User: A glutamate on a helix of thioredoxin, my target, sits among serine, isoleucine and aromatic side chains from a nanobody.

Target sequence: MATIDVTEDTFEQTVTTDGIVIVDAWASWCGPCRAFAPTFEKASENHTDVVFAKLDTEANQGLSAALQIQSIPTLMIFREGILVYREAGALPAAALEDLIGQVKGLDMEDVKRQVAEQNNNN

Starting nanobody: QWQLVESGGGLVQAGGSLRLSCTASGFTSDIVSMGWYRQTAGNEREWVAFIINNVIKLYADSVKGRFTISRDNAKNTVYLQMNSLKPEDTAVYYCAARRAGRREYSWGQGTPVTVSS

Computed backbone of the complex, before any changes:
């Protein structure tokens, strides 16, 4: 109930903010996605300072392709618009809580410096 | 203090091509999203294409298959290759960028594109 839906038309605006955004890529036919959904919803209720976004890969096939999603569920986390986590697979609730804590604890000046160094090398 | 500088607009016949460019000057390398909006008279700006985190390329449905967004080896510069142009692509095209941790877009001054039938 605290989650939002994201589409191709809203994706850029949703994930490039000044906060933390967690994207759960899912589909209704995906059993592990359905099993993970209550965990994702509960986390959204525990972290009202974080945006929890659901990406229906069947309804947004172009976006899914652009994100190179090859398996679901896939979890992506953006902080301050920077993609800081991306892994396929569902997480148990304790692991998801730990991951959110780690993202909140990131030294964002260091992250931005690393991104700048990567851009200079390419 | 910093700015987005667009170029490449102009007049072209339907079916033709144009290449827009946008360079961010005075910026650090912490741009998380860079791309293009366009605006026709009497309407709100609408998004066209974006590169997010230098790797995720998104296109509005109206331009998919015809427009390609890319980044060259120069830092903080993006291009919009516009092929198979239609009169409905006529608009002022604005470069837009967002830096890490900022809520607002930074905007270029716009470059007009006119596609004649």
């Amino acid at each position: 109930m605290a989650t939002i839906d994201v589409t191709e038309d809203t994706f850029e605006q949703t994930v490039t903010t000044d906060g933390i955004v967690i994207v759960d890529a899912w589909a209704s036919w995906c059993g592990p996605c359905r099993a993970f959904a209550p965990t994702f919803e509960k986390a959204s209720e525990n972290h009202t300072d974080v945006v929890f976004a659901k990406l229906d890969t069947e309804a947004n096939q172009g976006l899914s392709a652009a994100l190179q999603i090859q398996s679901i569920p896939t979890l992506m986390i953006f902080r301050e618009g920077i993609l800081v986590y991306r892994e396929a697979g569902a997480l148990p609730a304790a692991a998801l809580e730990d991951l959110i804590g780690q993202v909140k604890g990131l030294d964002m000046e260091d992250v931005k410096r690393q991104v700048a160094e990567q851009n200079n090398n390419n | 203090q910093w700015q987005l500088v667009e170029s490449g607009g102009g007049l072209v016949q339907a079916g033709g091509s144009l290449r827009l460019s946008c360079t961010a000057s005075g910026f650090t390398s912490d741009i998380v999203s860079m791309g293009w909006y366009r605006q026709t008279a009497g309407n709100e700006r609408e998004w066209v294409a974006f590169i997010i985190n230098n790797v995720i390329k998104l296109y509005a449905d109206s331009v998919k298959g015809r427009f390609t967004i890319s980044r060259d080896n120069a830092k903080n510069t993006v291009y919009l290759q516009m092929n198979s142009l239609k009169p409905e692509d006529t608009a002022v095209y604005y470069c837009a960028a967002r830096r890490a941790g900022r809520r607002e877009y930074s905007w270029g001054q716009g470059t007009p594109v006119t596609v004649s039938s």

How do they meet?

Advisor: That glutamate is target E12, numbering sequentially along each chain. Binder S33 and Y105 hydrogen-bond to it, while F50 and I52 rest against it. The binder's loops also reach target T16, D18 and the stretch from E80 to L83. Every structure and effect on binding here is computed by a model, not measured.

User: Does G101→F make the binder less effective?

Advisor: Yes, far less in the prediction. In CDR3, G101 makes a backbone hydrogen bond with target E80, whereas the variant has no reliable pose. A bulky ring may not suit this close approach.

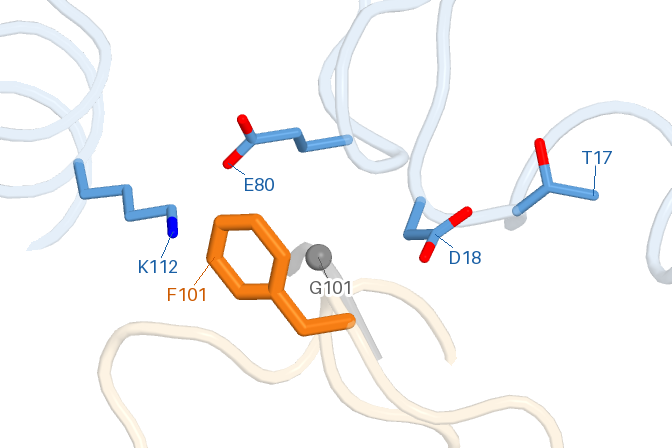
G101→F near target E80 and K112, with the old side chain gray, the new one orange and target residues blue. The close-ups each come from a single predicted structure, whose polar contacts are dashed; a bond that most other predictions lack is treated as absent in the text.

User: After I52→R and R102→Q, does it attach better?

Advisor: No, predicted attachment is far worse. CDR2's I52 lies against target F11 and E12, while CDR3's R102 grazes the target loop around T17. The pair cannot be placed confidently. Burying a charge beside a phenyl ring could be costly, but neither substitution is isolated.

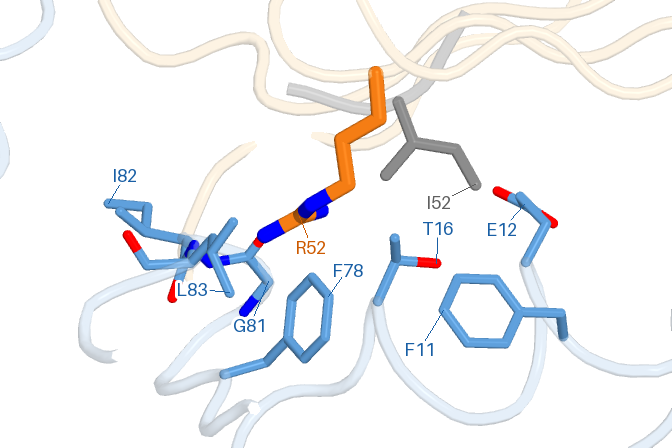
I52→R laid onto the earlier pose, near target F11 and E12.

User: Which way, if any, does L58→I move binding?

Advisor: Upward in the prediction, so this becomes the working design. CDR2's L58 nestles against target F11 and L63; isoleucine only brushes target E8, E12 and L63. Binder S33 also loses its packing against target T16. These lighter contacts do not explain the gain.

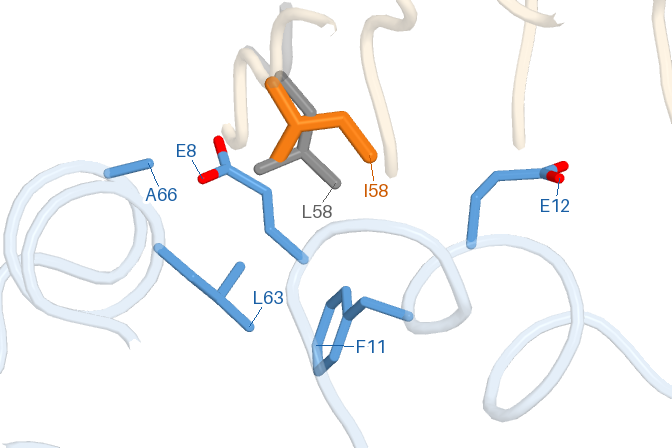
L58→I near target E8, F11, E12 and L63.

User: Do V32→G and N53→V weaken binding?

Advisor: Yes, the predicted loss is large. CDR1's V32 touches target T16 and G81, and CDR2's N53 hydrogen-bonds to the target backbone at G81 and L83. No dependable pose remains, perhaps because glycine removes the packing and valine's side chain cannot form those bonds.

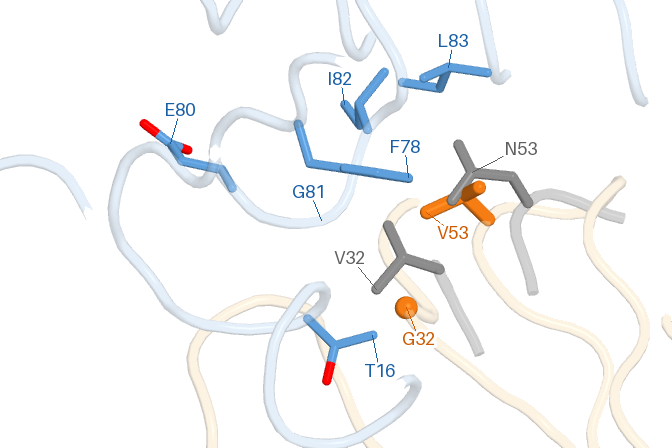
V32→G and N53→V near target T16, G81 and L83.

User: Is attachment better with S33→I and A100→L?

Advisor: No, it is computed to be much poorer. CDR1's S33 bonds to target E12, and CDR3's A100 fits against target I82 and K112. The variant's placement is uncertain; the lost hydroxyl or the added bulk at either site could be responsible.

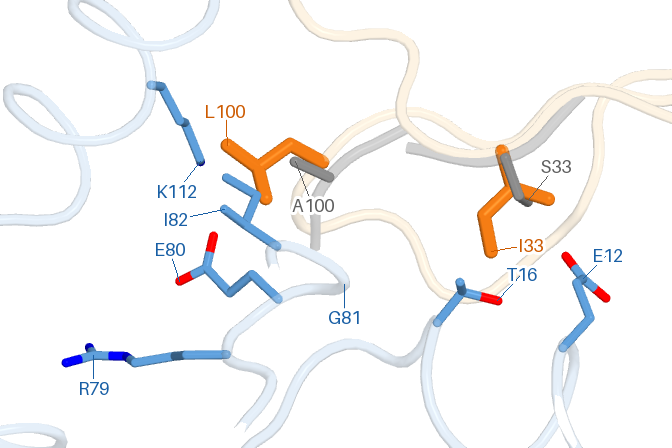
S33→I and A100→L laid onto the earlier pose, near target E12, I82 and K112.

User: Where do V32→S and A100→Y take binding?

Advisor: Sharply downward in the model, with no convincing pose. Serine offers less nonpolar surface to target T16 and G81, and tyrosine may crowd target I82 and K112, where alanine fits. This trial cannot separate the two.

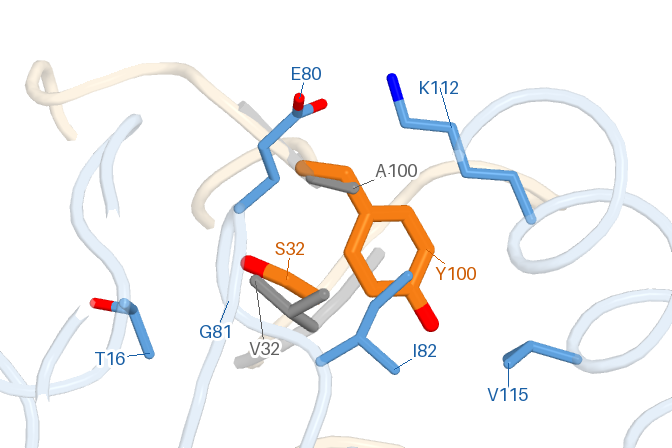
V32→S and A100→Y near target T16, I82 and K112.

User: Is the binder less effective with N53→S and N54→G?

Advisor: Yes, it is predicted to be far less effective. These CDR2 asparagines bond to the target, N53 to the G81 and L83 backbone and N54 to N119. The variant finds no clear placement, possibly because the shorter residues cannot reach those partners.

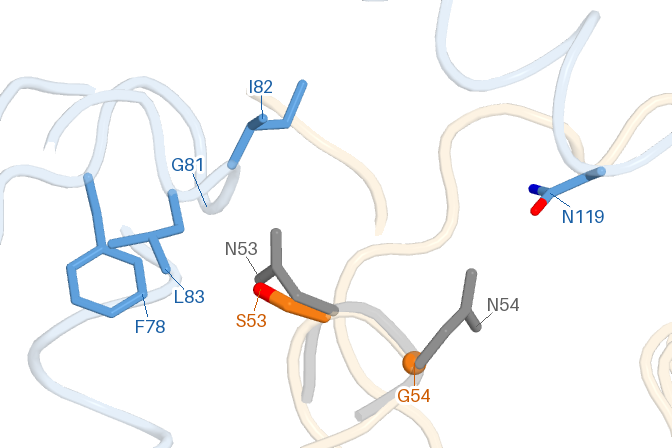
N53→S and N54→G near target G81, L83 and N119.

User: Does it hold better after V55→I and R98→K?

Advisor: Yes, predicted binding improves, and both join the working design. Position 55 in CDR2 has no lasting target contact either way. In CDR3, lysine keeps arginine's packing and hydrogen bonds with target T16 but drops its salt bridge to target E12. Binder N53 now leans on target L83, and binder I56 on target F78. Better seating of CDR2 may account for the gain, though neither substitution can claim it alone.

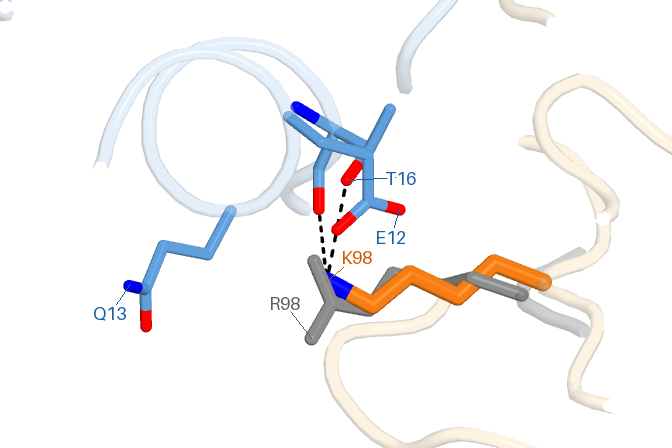
R98→K near target E12, Q13 and T16.

User: In what direction does R103→N shift binding?

Advisor: Predicted binding stays about level, and the working design keeps R103. This CDR3 residue trades a salt bridge with target D18 for hydrogen bonds to its side chain and backbone, while binder N53 and I56 lose some packing. A neutral polar group seems an adequate partner for that aspartate.

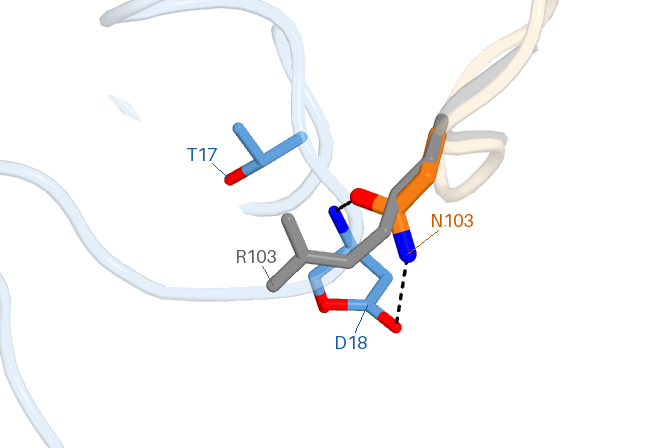
R103→N near target T17 and D18.

User: Do K98→R and Y105→R impair binding?

Advisor: Yes, it is predicted to weaken. R98 keeps lysine's contacts with target T16. At CDR3 position 105, a salt bridge replaces tyrosine's hydrogen bond and packing with target E12, and binder I56 leaves target F78. Charge may not make up for the ring, although restoring R98 could also contribute.

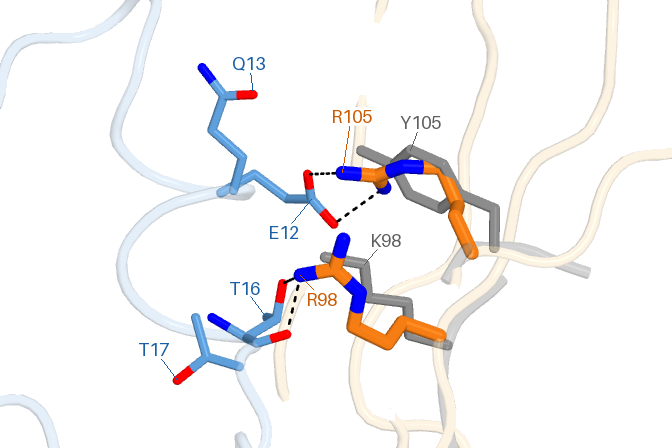
K98→R and Y105→R near target E12 and T16.

User: With G101→D and Y105→I, does it attach better?

Advisor: No, far less well in the model, and its position is unresolved. Aspartate could be repelled by target E80, the glycine's backbone partner, while isoleucine lacks the hydroxyl that tyrosine offers target E12. Either might matter.

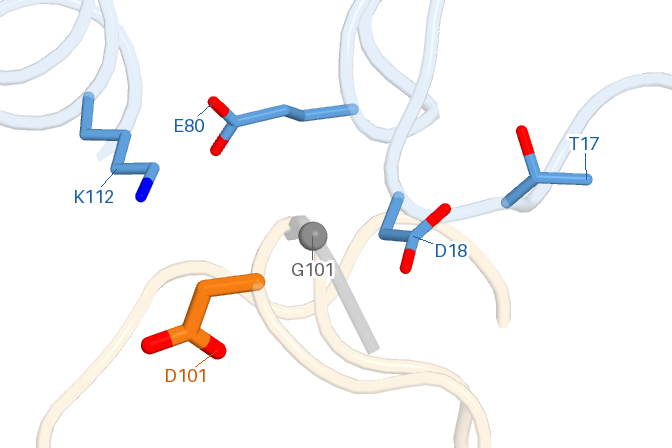
G101→D laid onto the earlier pose, near target D18 and E80.

User: Which way does V32→K send binding?

Advisor: Steeply downward, by prediction. Valine tucks against target T16, G81 and I82, while lysine yields no trustworthy pose. A long, charged side chain probably suits this snug spot poorly.

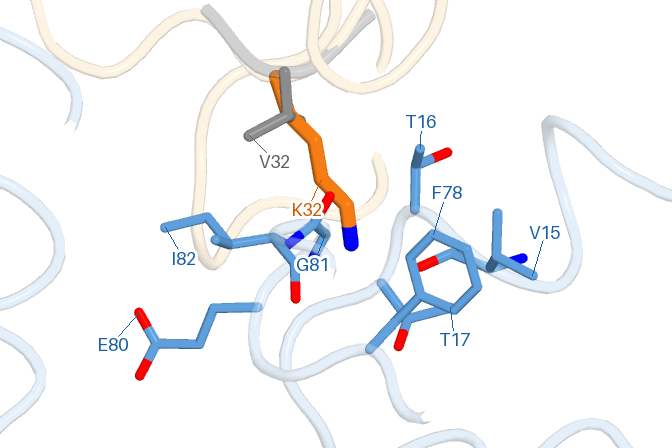
V32→K laid onto the earlier pose, near target T16, G81 and I82.

User: Does S33→R make binding less effective?

Advisor: Yes, the computed drop is large. Serine touches and hydrogen-bonds to target E12. Arginine could pair with a glutamate in principle, yet no reliable complex emerges, suggesting there is too little room.

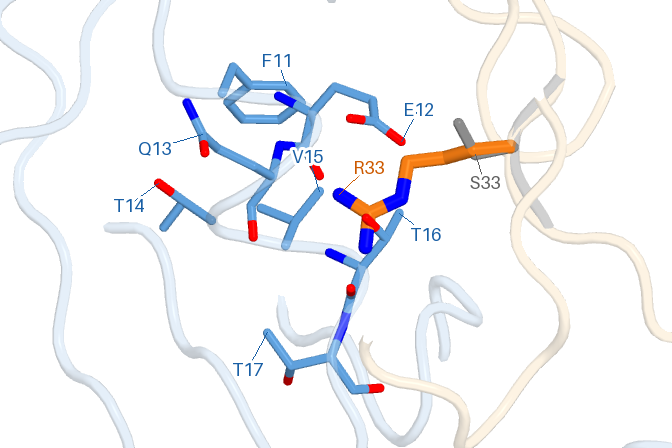
S33→R laid onto the earlier pose, near target E12 and T16.

User: Is attachment stronger after N54→R and Y105→F?

Advisor: No, it is predicted to be much weaker. R54 still bonds to target N119, and F105 still lies against target E12 but loses the hydrogen bond. Binder K98 gains a salt bridge to that glutamate, and binder I56 loses target F78. The missing hydroxyl is a plausible cause, as is the larger, charged residue at 54.

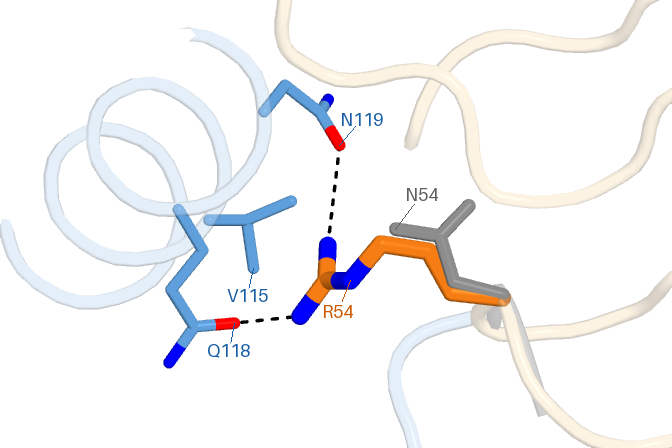
N54→R near target V115, Q118 and N119.

User: How does binding move with G101→R?

Advisor: Far downward in the prediction. Arginine forms salt bridges with target E80 and E109, but sits near the like charge of target K112 and loses glycine's backbone bond to E80. Binder V32, N53 and K98 also shed contacts. Together with the phenylalanine and aspartate trials, this suggests the loop needs glycine's small size or flexibility.

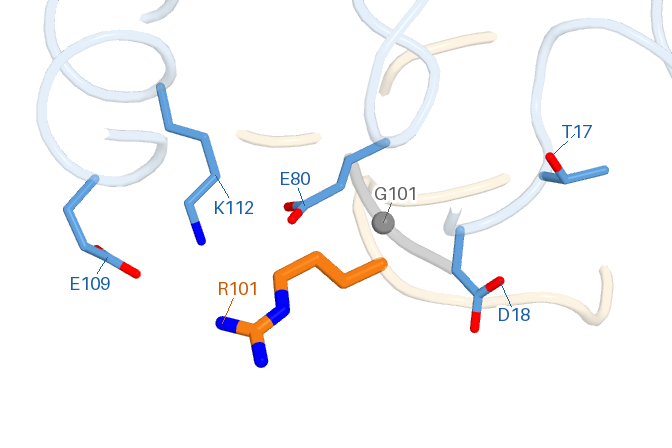
G101→R near target E80, E109 and K112.

User: Do V32→T and K98→Q reduce binding?

Advisor: Yes, greatly in the model, leaving no settled pose. Both original residues touch target T16. Threonine keeps valine's shape but adds polarity, while glutamine shortens lysine and removes its charge; either could disturb that shared patch.

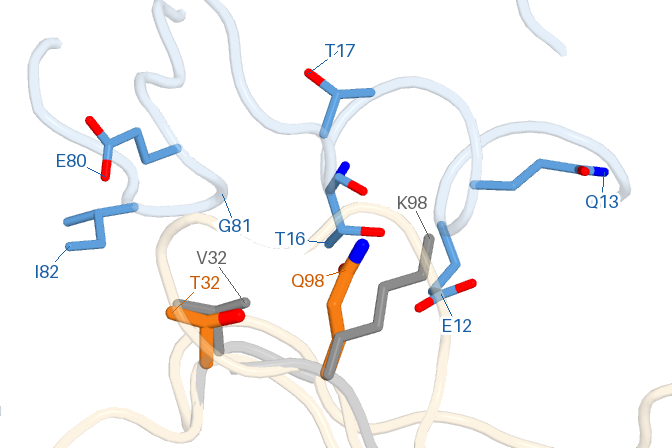
V32→T and K98→Q laid onto the earlier pose, near target E12, T16 and I82.

User: Does it attach better with N53→I and K98→Y?

Advisor: No, much worse attachment is predicted, with no credible placement. Isoleucine cannot reproduce asparagine's bonds to the target backbone at G81 and L83, and a rigid tyrosine may fit poorly where lysine meets target T16. Their separate effects are unknown.

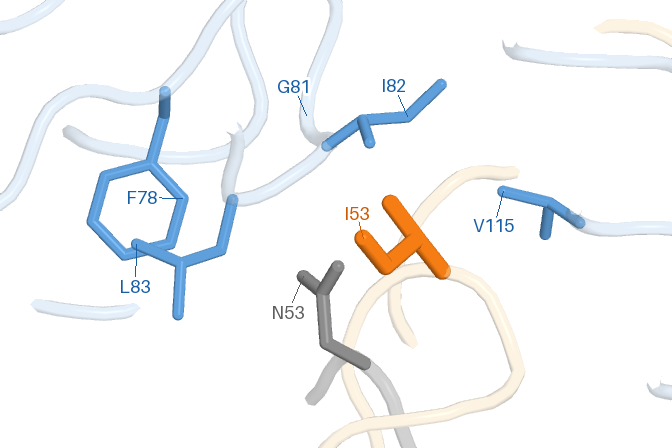
N53→I near target G81, I82 and L83.

User: What direction does binding take with K98→H and Y105→K?

Advisor: Strongly downward, as computed. H98 keeps the packing and the bond to target T16's backbone but loses the bond to its side chain. K105 swaps tyrosine's contacts with target E12 for a salt bridge, and binder I56 parts from target F78. Again, a new charge pair seems not to cover the losses.

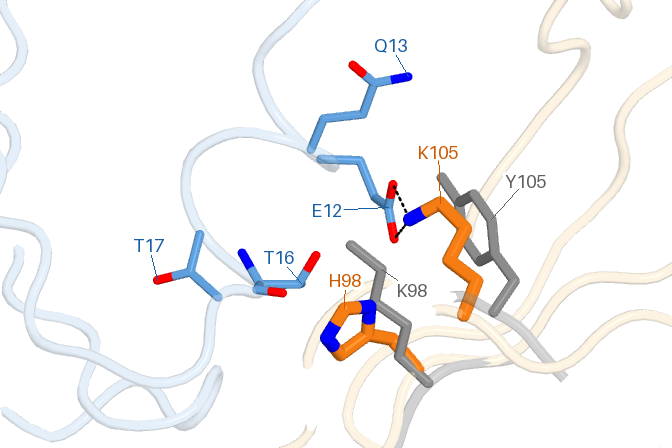
K98→H and Y105→K near target E12 and T16.

User: Do Y59→H and R102→Q leave the binder less effective?

Advisor: No, it is predicted to be more effective, and both enter the working design. CDR2 position 59 only skims target E8, before and after. R102 grazes target T16 and T17, and glutamine just T16. Binder framework residue W47 gains a hydrogen bond to target D9, while binder I56 loses target F78. The benefit may be indirect, and cannot be assigned to either substitution.

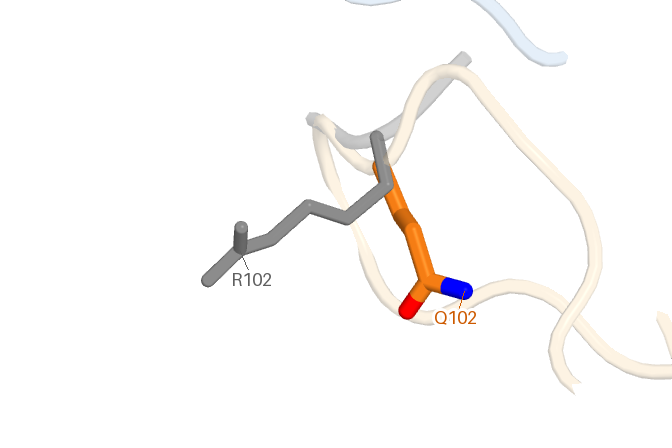
R102→Q, with no target residue close enough to be drawn.

User: Which design is best overall, and what does this target want?

Advisor: The best carries V55→I, L58→I, Y59→H, R98→K and R102→Q. It is predicted to bind far better than the start, with a confidently modelled interface.

Final sequence: QWQLVESGGGLVQAGGSLRLSCTASGFTSDIVSMGWYRQTAGNEREWVAFIINNIIKIHADSVKGRFTISRDNAKNTVYLQMNSLKPEDTAVYYCAAKRAGQREYSWGQGTPVTVSS

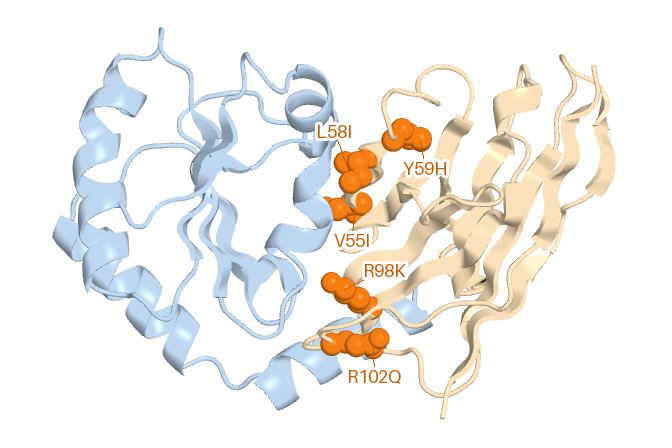
The final complex, with the target pale blue, the binder pale orange and side chains that differ from the start as orange spheres.

The predictions favor surrounding target E12 with a small hydroxyl at binder 33, tyrosine at 105, and nonpolar F50 and I52. Target T16 appears best served by valine at binder 32 and lysine at 98. Along target E80 to L83, they favor glycine at binder 101, alanine at 100 and asparagine at 53, which allow a close approach to the backbone. Binder N54 supplies a hydrogen bond to target N119, and target D18 accepts either arginine or asparagine at binder 103. Several of these preferences rest on paired substitutions and remain tentative.

The predicted gains come from modest changes, mostly at the edge of the interface. The predictions argue against adding bulk at binder 33, 100 or 101, putting charge at 32 or 52, and trading the hydrogen bonds of G101 or Y105 for salt bridges.